The target was a metal-sensitive transcriptional regulator from Leptospira, and the sequence below may be one domain of it. The binder was an antibody Fv, a VH and VL pair. Every structure and every ranking in these notes was computed; nothing was measured at the bench.

Target sequence: MDKKLESSKKIQDRLSRLEGHLKSVKRMVEEGKPCNDVIHQIAAVQAALSKVAKLMIEDHFSHSILAQTKSPELKTDLKEFMASIDNYFRTIH

Starting design: VH: QVQLQQSGAELVKPGASVKLSCKASGYTFSNNKVYWVKQRPGQGLEWIGEIDTDDGKTNFNEKFKSKATLTVDKSSSTAYMQLSSLTSEDSAVYYCTRGSYWEYWGQGTLVTVSA VL: DIQMTQSPASLSVSVGETVTITCRASENINAYLAWYQQKQGKSPQLLVYAAGILQDGVPSRFSGSGSGTQYSLKINSLQSEDFGSYYCQHDDPDIYTFGGGTKLEIK

Here is the predicted structure of the unmutated complex.
Amino acid sequence: MDKKLESSKKIQDRLSRLEGHLKSVKRMVEEGKPCNDVIHQIAAVQAALSKVAKLMIEDHFSHSILAQTKSPELKTDLKEFMASIDNYFRTIH
Amino acid sequence: QVQLQQSGAELVKPGASVKLSCKASGYTFSNNKVYWVKQRPGQGLEWIGEIDTDDGKTNFNEKFKSKATLTVDKSSSTAYMQLSSLTSEDSAVYYCTRGSYWEYWGQGTLVTVSA
Amino acid sequence: DIQMTQSPASLSVSVGETVTITCRASENINAYLAWYQQKQGKSPQLLVYAAGILQDGVPSRFSGSGSGTQYSLKINSLQSEDFGSYYCQHDDPDIYTFGGGTKLEIK
């Protein structure tokens, strides 16, 4: 099976969970749940979306960029760059 | 209504293998995954692994990679878990579950490993 | 791997009381946290997902809360049908880890 297809299925599964989660947040608003409770759930949806974006970037880097790079020096630079990106995702909330 | 029907209780000897089944009936699941869970008598829950019913790809808890084999028969909507080289540590109830948030659970299958 | 520490391990309470069960994760789990109820001799049943979303059909006396590494399940005004075992679960897809469980018994 194509590695791009496998990664797409994993991302689709996470997005399907998020569709259900967001639908439940919408229902909380319709039911008049406390604003603070709704905001906490919005933050949870944001964190889950950031995780999806991170996984897509990591997959693209590993399978499309790093795997096709021949220079050892460039591979090292690219890995360091990706580590910086990963650190950025860990610090945003 | 969505139901997960599991195969009946098993009494087996140490060293043998057993194959458990989980048949889905009803409508729509939110994803293609079937998940398997172990519960020893009087104890908590452990995730064993999962299988994608569309392409058969699996993902395992490292603890169970060499113990469990997962398969699926799409034509019968049935997932299977084979447990190999059984010991007394494998005596447990085994559940299948489905849904993106594990909303649907089978009734469980008791496996008893006894000399 | 993420460790889930659930407390208390057991709790003896009366009908009508309010109970709080806690679950601590070894690192930030970003609300990837579910709660399950298991009555004696039955399969687990989903109560809460995403730390705070009640599953359809679950009574409103149940509520989940928390963020980061600390999460709680609260049961207001306990009913006789609420006795049983409760489990938290870290459920970030790819790896799933349960807490040790809490047995809720009639005092």
């Amino acid at each position: 099976m194509d590695k791009k297809l496998e990664s797409s299925k994993k991302i689709q599964d996470r997005l399907s969970r998020l569709e259900g989660h967001l639908k439940s947040v919408k229902r909380m608003v319709e039911e008049g749940k406390p604003c603070n409770d709704v905001i906490h759930q919005i933050a949870a949806v944001q964190a889950a979306l950031s995780k999806v974006a991170k996984l897509m970037i990591e997959d693209h880097f590993s399978h499309s960029i790093l795997a096709q790079t021949k220079s050892p020096e460039l591979k090292t630079d690219l890995k360091e760059f990706m580590a910086s990106i990963d650190n950025y995702f860990r610090t945003i909330h | 209504q969505v139901q997960l029907q599991q195969s009946g209780a098993e009494l087996v000897k140490p060293g043998a293998s057993v194959k458990l089944s989980c048949k889905a009936s009803g409508y729509t699941f939110s994803n293609n995954k079937v998940y398997w869970v172990k519960q020893r008598p009087g104890q908590g829950l452990e995730w064993i692994g999962e299988i994608d019913t569309d392409d058969g790809k699996t993902n395992f808890n490292e603890k169970f990679k060499s113990k469990a084999t997962l398969t699926v028969d799409k034509s019968s909507s049935t997932a299977y878990m084979q447990l190999s080289s059984l010991t007394s540590e494998d005596s447990a109830v085994y559940y299948c579950t489905r849904g993106s948030y594990w909303e649907y659970w089978g009734q469980g299958t008791l496996v008893t490993v006894s000399a | 791997d993420i460790q889930m520490t659930q407390s208390p391990a057991s709790l003896s309470v009366s009908v009508g009381e309010t109970v709080t069960i806690t679950c601590r994760a070894s690192e930030n789990i970003n609300a990837y946290l579910a709660w399950y109820q298991q009555k004696q001799g039955k399969s687990p049943q989903l109560l809460v997902y995403a730390a705070g979303i009640l599953q359809d059909g679950v009574p409103s006396r149940f509520s989940g809360s928390g963020s980061g590494t600390q999460y709680s399940l609260k049961i207001n005004s306990l009913q006789s049908e609420d006795f049983g075992s409760y489990y938290c679960q870290h459920d970030d897809p790819d790896i799933y880890t349960f807490g040790g469980g809490t047995k809720l018994e009639i005092k």

Residues are numbered sequentially along each chain. The starting design sat mainly on helical parts of the target, a surface rich in basic residues. In VH, K33 formed a salt bridge with the target's D13, D54 and D55 paired with K9, and S100 and Y101 lay against R17. In VL, D91 paired with R17, D92 with R14 and K51, and D56 with R27. Among these charges lay a less polar strip, where VL I53 met S24, M28 and Q41, and A50 met H21. This was the first current lead.

**Design 1: VL positions 56 and 92**

Two VL substitutions were made: D to N at position 56, where D formed a salt bridge with R27, and D to E at position 92, where D bridged R14 and K51. The result was about as good a predicted binder as the current lead, which stayed in place. N56 had only marginal contact with R27, while E92 kept both salt bridges. Keeping the negative charge at 92 probably helped hold the level.

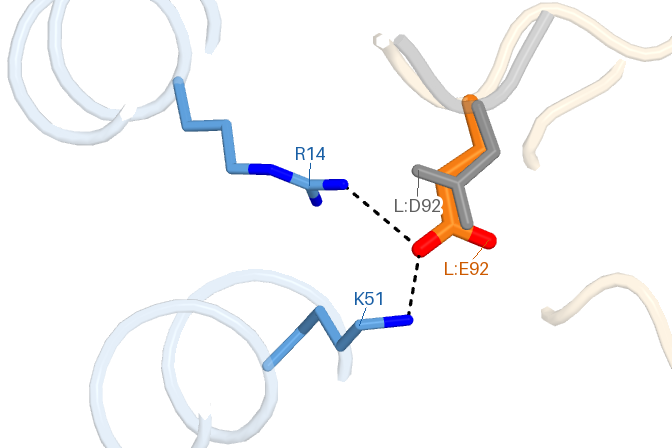
VL D92E, with the old side chain in gray, the new one in orange and target residues R14 and K51 in blue. Here and below, any dashes link polar atoms that lie close in one sampled model; the text goes by what most predictions agree on, which may be fewer bonds.

**Design 2: VH position 55 and VL position 56**

In VH, D55 touched M1 and formed a salt bridge with K9; it was changed from D to A. In VL, D56, the partner of R27, was changed from D to Y. This design was a poorer predicted binder, so the current lead did not change. A55 had little contact with K9, Y56 had no lasting contact with the target, and VL I53 lost M28. Removing two negative charges that faced basic residues is a likely cause, though the two losses cannot be separated.

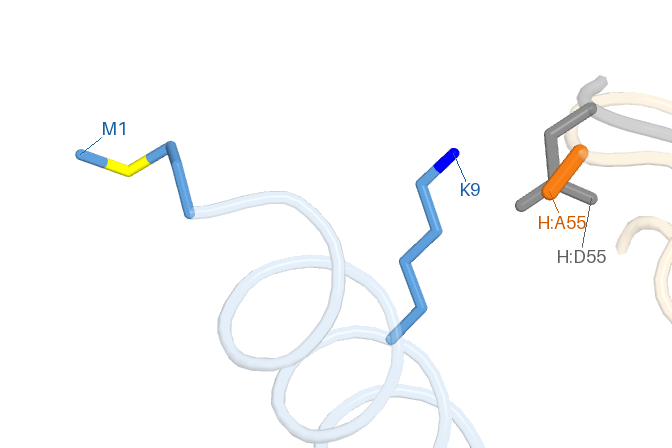
VH D55A beside target residues M1 and K9.

**Design 3: VH position 100 and VL position 93**

VH S100 lay against R17 and hydrogen-bonded to it through its backbone; the substitution was S to Q. VL P93 touched R14 and R17, with a backbone hydrogen bond to R14; the substitution was P to F. The pair gave a better predicted binder and became the current lead. Q100 kept the contacts of S100, while F93 reached D13 as well as R14 and R17. This came despite the loss of the salt bridges from VH K33, D54 and D55. The broader contact of the Phe ring may have helped.

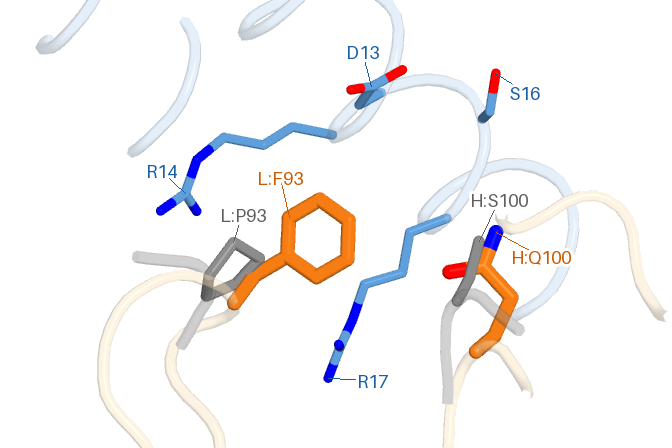
VL P93F and VH S100Q near target residues D13, R14, S16 and R17.

**Design 4: VH position 100 and VL position 32**

VH Q100, resting on R17, was changed from Q to L. VL Y32, which touched H21, A44 and A48 and hydrogen-bonded to H21 and to the backbone of A44, was changed from Y to W. The outcome was a poorer predicted binder, and the current lead was kept. L100 spread onto D13 and S16, but W32 held only A48. Trp is less polar than Tyr, which may have counted against it here.

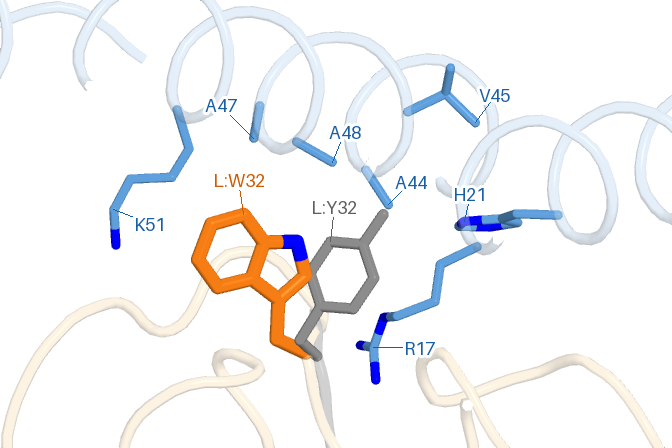
VL Y32W among target residues R17, H21, A44, V45, A47, A48 and K51.

**Design 5: VL positions 31, 50 and 53**

Three VL substitutions came together: A to F at position 31, where A made slight contact with A44; A to Q at position 50, where A touched H21 and hydrogen-bonded to Q41 through its backbone; and I to M at position 53, where I met S24, M28 and Q41. Together they made a better predicted binder, the new current lead. F31 now covered H40, A43, A44 and A47, M53 added V25, and Q50 kept the contacts of A50. The extra nonpolar surface of F31 is a plausible contributor, but nothing here isolates it.

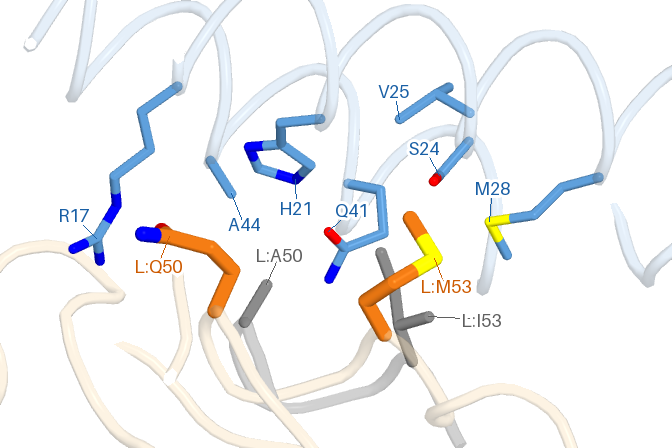
VL I53M and A50Q near target residues including H21, S24, V25, M28 and Q41.

**Design 6: VL positions 31, 91 and 92**

F31, spread over H40, A43, A44 and A47, was changed from F to L. D91, in a salt bridge with R17, was changed from D to I, and D92, with a backbone hydrogen bond to R14, from D to F. This was a far poorer predicted binder, and the current lead stood. The pose shifted: L31 lost A43 and A47, I91 had no steady contact, and F92 lay against A48 and K51. Placing two nonpolar side chains where acids had faced a basic surface probably hurt.

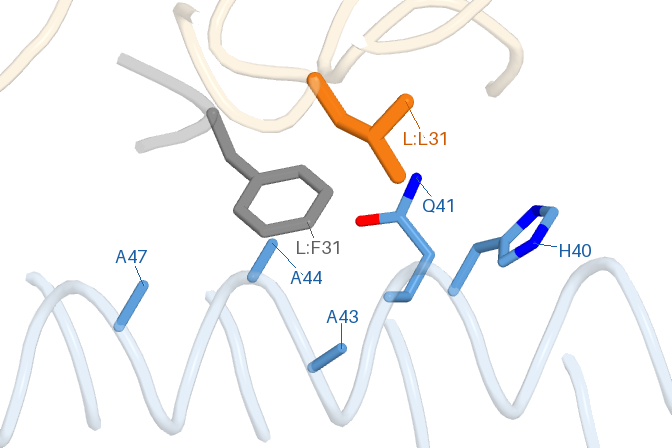
VL F31L against target residues H40, Q41, A43, A44 and A47.

**Design 7: VL positions 53 and 93**

M53, in contact with S24, V25, M28 and Q41, was changed from M to I. F93, lying across D13, R14 and R17, was changed from F to P. Both restored the residues of the starting design. The predicted binder was far poorer, and the current lead remained. I53 kept only S24 and Q41, and P93 lost D13. Less side-chain surface at both positions is the likely reason.

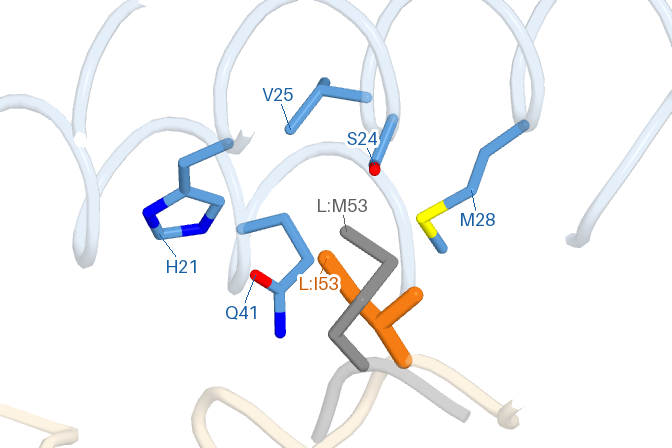
VL M53I near target residues H21, S24, V25, M28 and Q41.

**Design 8: VH positions 33 and 100**

VH K33, with only marginal contact to D13, was changed from K to Y, and VH Q100, resting on R17, from Q to F. The design was level with the current lead as a predicted binder, so it was not carried forward. Y33 touched and hydrogen-bonded to D13, and F100 extended to D13 and S16. The contacts do not explain why these apparent gains brought no improvement.

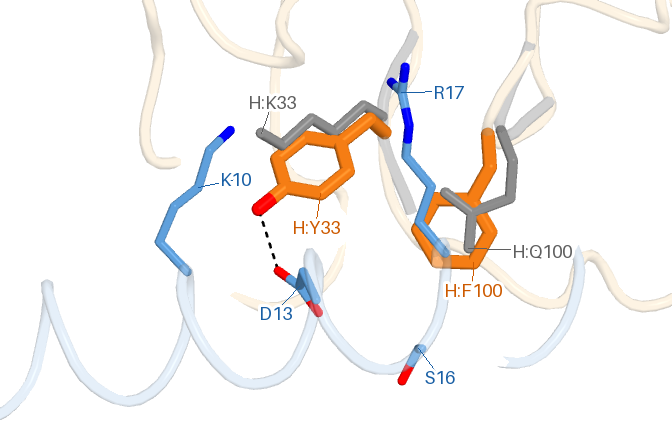
VH Q100F and K33Y near target residues K10, D13, S16 and R17.

**Design 9: VL positions 50 and 51**

Q50, which touched H21 and hydrogen-bonded to Q41 through its backbone, was changed from Q to L. A51, at the edge of H40, was changed from A to G. A poorer predicted binder resulted, and the current lead stayed. L50 kept both contacts, but G51 had none that lasted. The whole pose shifted, and F31 lost A43 while VH Y101 lost R17. The contacts at positions 50 and 51 alone do not explain the drop.

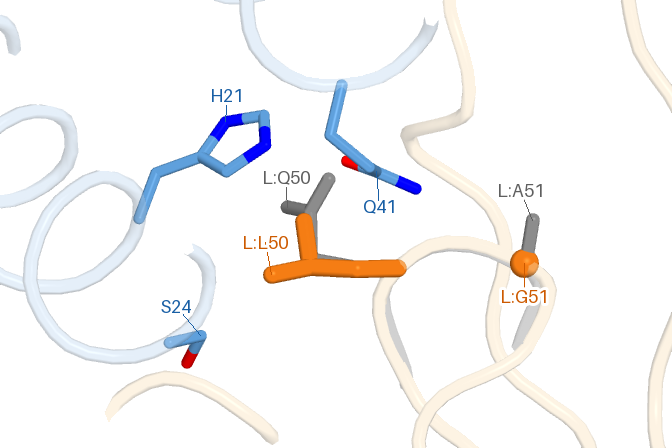
VL Q50L and A51G near target residues H21, S24 and Q41, with the old binder laid onto the new pose.

**Design 10: VH position 100 and VL position 50**

VH Q100, against R17, was changed from Q to N; VL Q50, against H21, from Q to A. As a predicted binder the design matched the current lead, which was retained. N100 kept the contacts of Q100. A50 kept its backbone bond to Q41 but lost H21, which VL Y49 now touched instead. That exchange may have offset the smaller side chain.

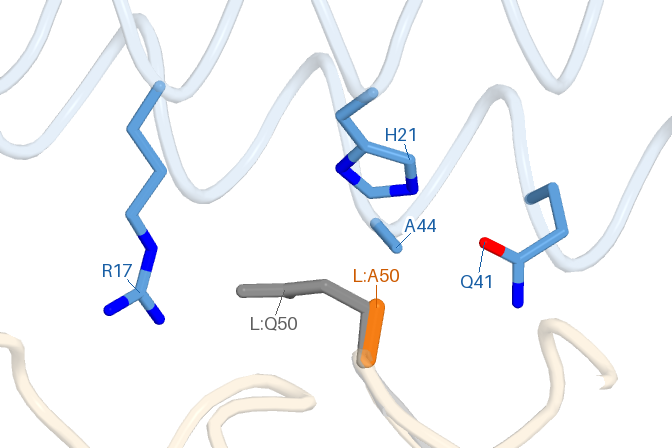
VL Q50A near target residues R17, H21, Q41 and A44.

**Design 11: VL positions 32 and 91**

Y32, lying on A48, was changed from Y to I, and D91, in its salt bridge with R17, from D to Y. The design was a far poorer predicted binder; the current lead held. Its predicted structure was too uncertain for contacts to be read. Losing the negative charge opposite R17 is one likely factor.

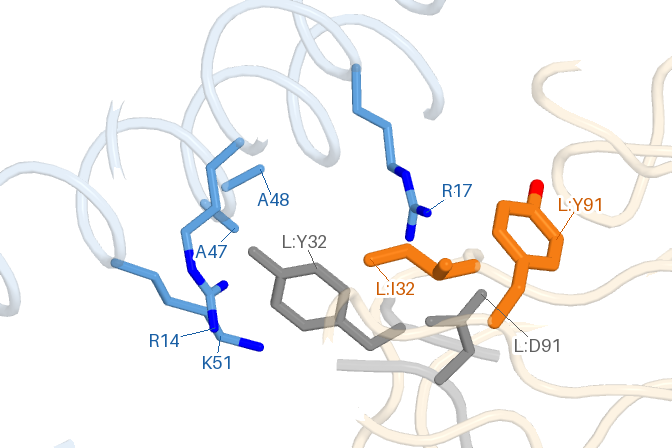
VL Y32I and D91Y with target residues R14, R17, A47, A48 and K51.

**Design 12: VL positions 31 and 93**

F31, covering H40, A43, A44 and A47, was changed from F to A, and F93, covering D13, R14 and R17, from F to P. It proved a far poorer predicted binder, leaving the current lead in place. A31 touched only A44 and P93 only R14. VH K33 and D55 regained salt bridges with D13 and K9, but these did not make up for two lost aromatic rings, the probable cause.

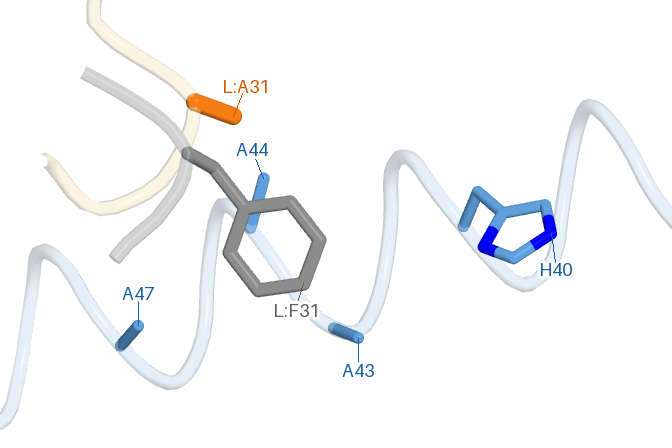
VL F31A against target residues H40, A43, A44 and A47.

**Design 13: VH position 101 and VL positions 32 and 93**

VH Y101, lying on R17, was changed from Y to D. In VL, Y32, on A48, was changed from Y to V, and F93, on D13, R14 and R17, from F to L. Again the predicted binder was far poorer, and the current lead was unchanged. D101 and V32 each had only slight contact with R17, and L93 lost D13. All three substitutions removed an aromatic ring, which probably mattered, though their shares are unknown.

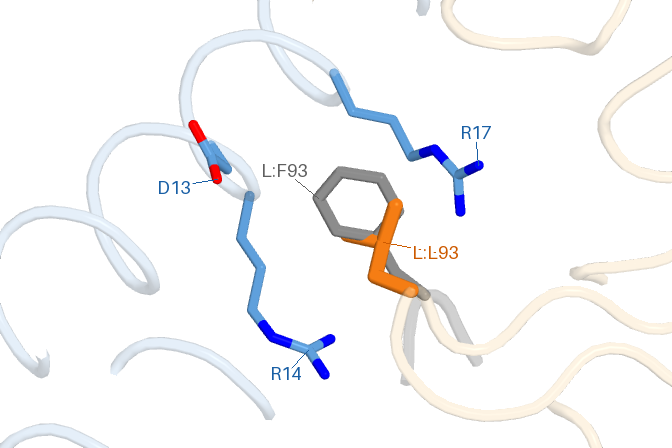
VL F93L near target residues D13, R14 and R17.

**Design 14: VL positions 51 and 93**

A51, at the edge of H40, was changed from A to T, and F93, on D13, R14 and R17, from F to W. The outcome was a far poorer predicted binder, so the current lead stayed. T51 made no steady contact. W93 gave up D13 for L18, and F31 lost H40. Trp may simply have been too large for this spot.

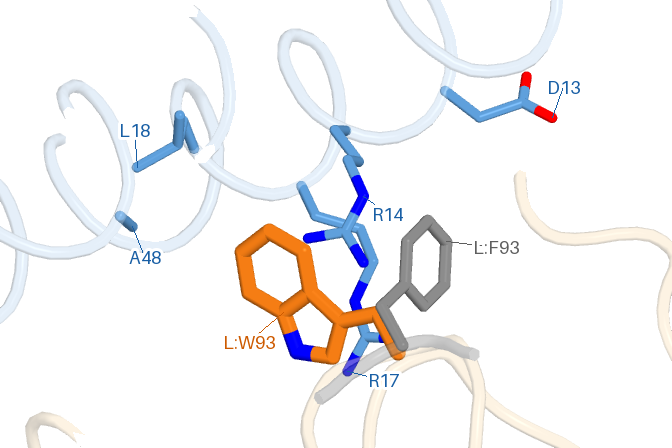
VL F93W near target residues D13, R14, R17, L18 and A48.

**Design 15: VH position 100 and VL position 32**

VH Q100, against R17, was changed from Q to F, and VL Y32, against A48, from Y to E. This was a better predicted binder and became the current lead. F100 added S16 to R17, and E32 formed a salt bridge with K51, as did D92. The opposite charges of E32 and K51 offer a likely reason, though F100 changed at the same time.

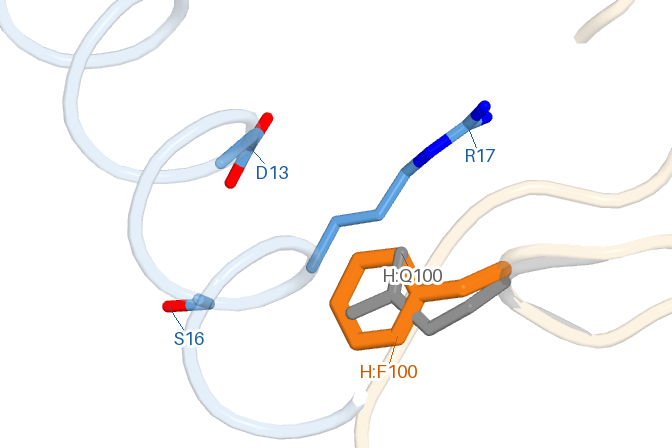
VH Q100F near target residues D13, S16 and R17.

**Design 16: VH position 101 and VL position 31**

VH Y101, on R17, was changed from Y to H, and VL F31, on H40, A43, A44 and A47, from F to V. The predicted binder was far poorer, and the current lead was kept. H101 still lay on R17, but V31 touched only A44. The smaller side chain at 31 is the more visible loss, though H101 may also have contributed.

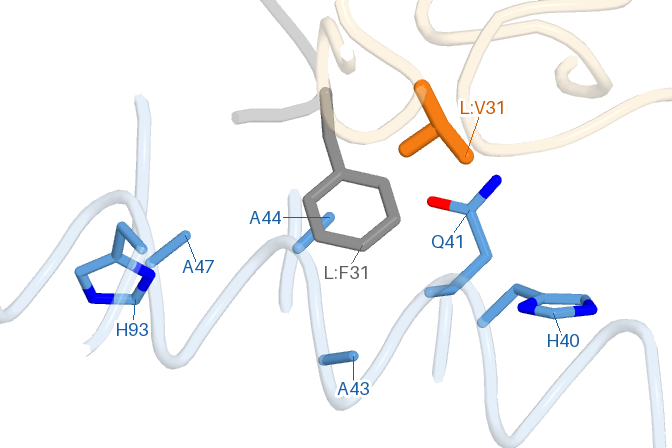
VL F31V near target residues H40, Q41, A43, A44, A47 and H93.

**Design 17: VH position 100 and VL position 93**

VH F100, on S16 and R17 with a backbone hydrogen bond to R17, was changed from F to Y. VL F93, on D13, R14 and R17, was also changed from F to Y. The two designs were about equal as predicted binders, and the current lead was not replaced. Y93 kept every contact and added a hydrogen bond to D13, while Y100 lost its backbone bond. Tyr keeps the aromatic ring, which probably explains why little changed.

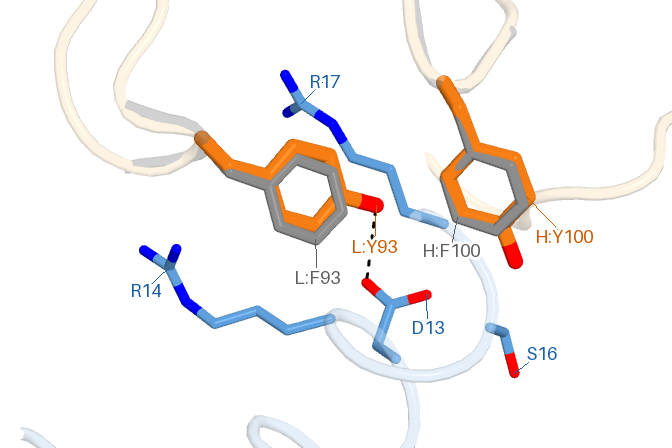
VL F93Y and VH F100Y near target residues D13, R14, S16 and R17.

**What this target wants from a binder**

The best design overall was the one from design 15, a far better predicted binder than the starting design.

Final design: VH: QVQLQQSGAELVKPGASVKLSCKASGYTFSNNKVYWVKQRPGQGLEWIGEIDTDDGKTNFNEKFKSKATLTVDKSSSTAYMQLSSLTSEDSAVYYCTRGFYWEYWGQGTLVTVSA VL: DIQMTQSPASLSVSVGETVTITCRASENINFELAWYQQKQGKSPQLLVYQAGMLQDGVPSRFSGSGSGTQYSLKINSLQSEDFGSYYCQHDDFDIYTFGGGTKLEIK

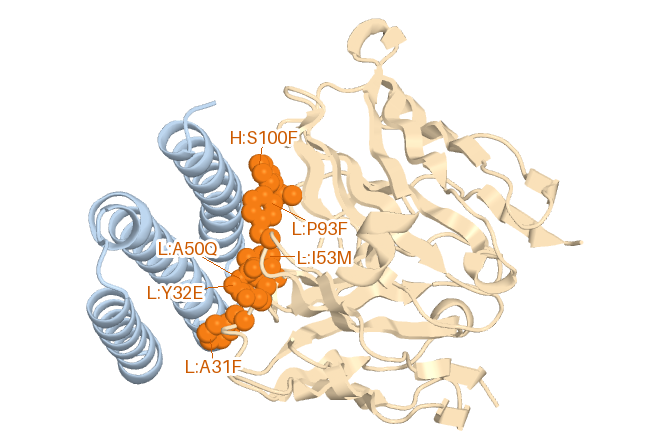
The whole final complex, with the target in pale blue, the binder in pale orange and the side chains that differ from the start as orange spheres.

The predictions favored an acidic, aromatic binder surface. In VL, Phe at 31 suited the strip formed by H40, A43, A44 and A47; Leu, Ala and Val there all came with large losses. At VL 93, Phe or Tyr covered D13, R14 and R17, whereas designs with Pro, Leu or Trp in place of Phe fell far behind. Other substitutions accompanied each of these, so the patterns are strong hints rather than proof.

Acids suited the basic residues. The predictions favored keeping Asp at VL 91 for R17 and an acid at VL 92 for R14 and K51, and avoiding nonpolar replacements at either. At VL 32, Glu appeared in the best design, while Trp, Ile and Val appeared in poorer ones. VH D55 and VL D56 are worth keeping for K9 and R27, though the evidence is weaker: Asn at 56 was tolerated alongside E92.

VH Y101 is best left aromatic and uncharged, since designs with Asp or His there did far worse. VH 100 was more forgiving, with Phe in the best design. Met at VL 53 looked preferable to Ile, and VL 50 accepted Gln or Ala. Changes to VL A51 are best avoided, although neither one was tested alone.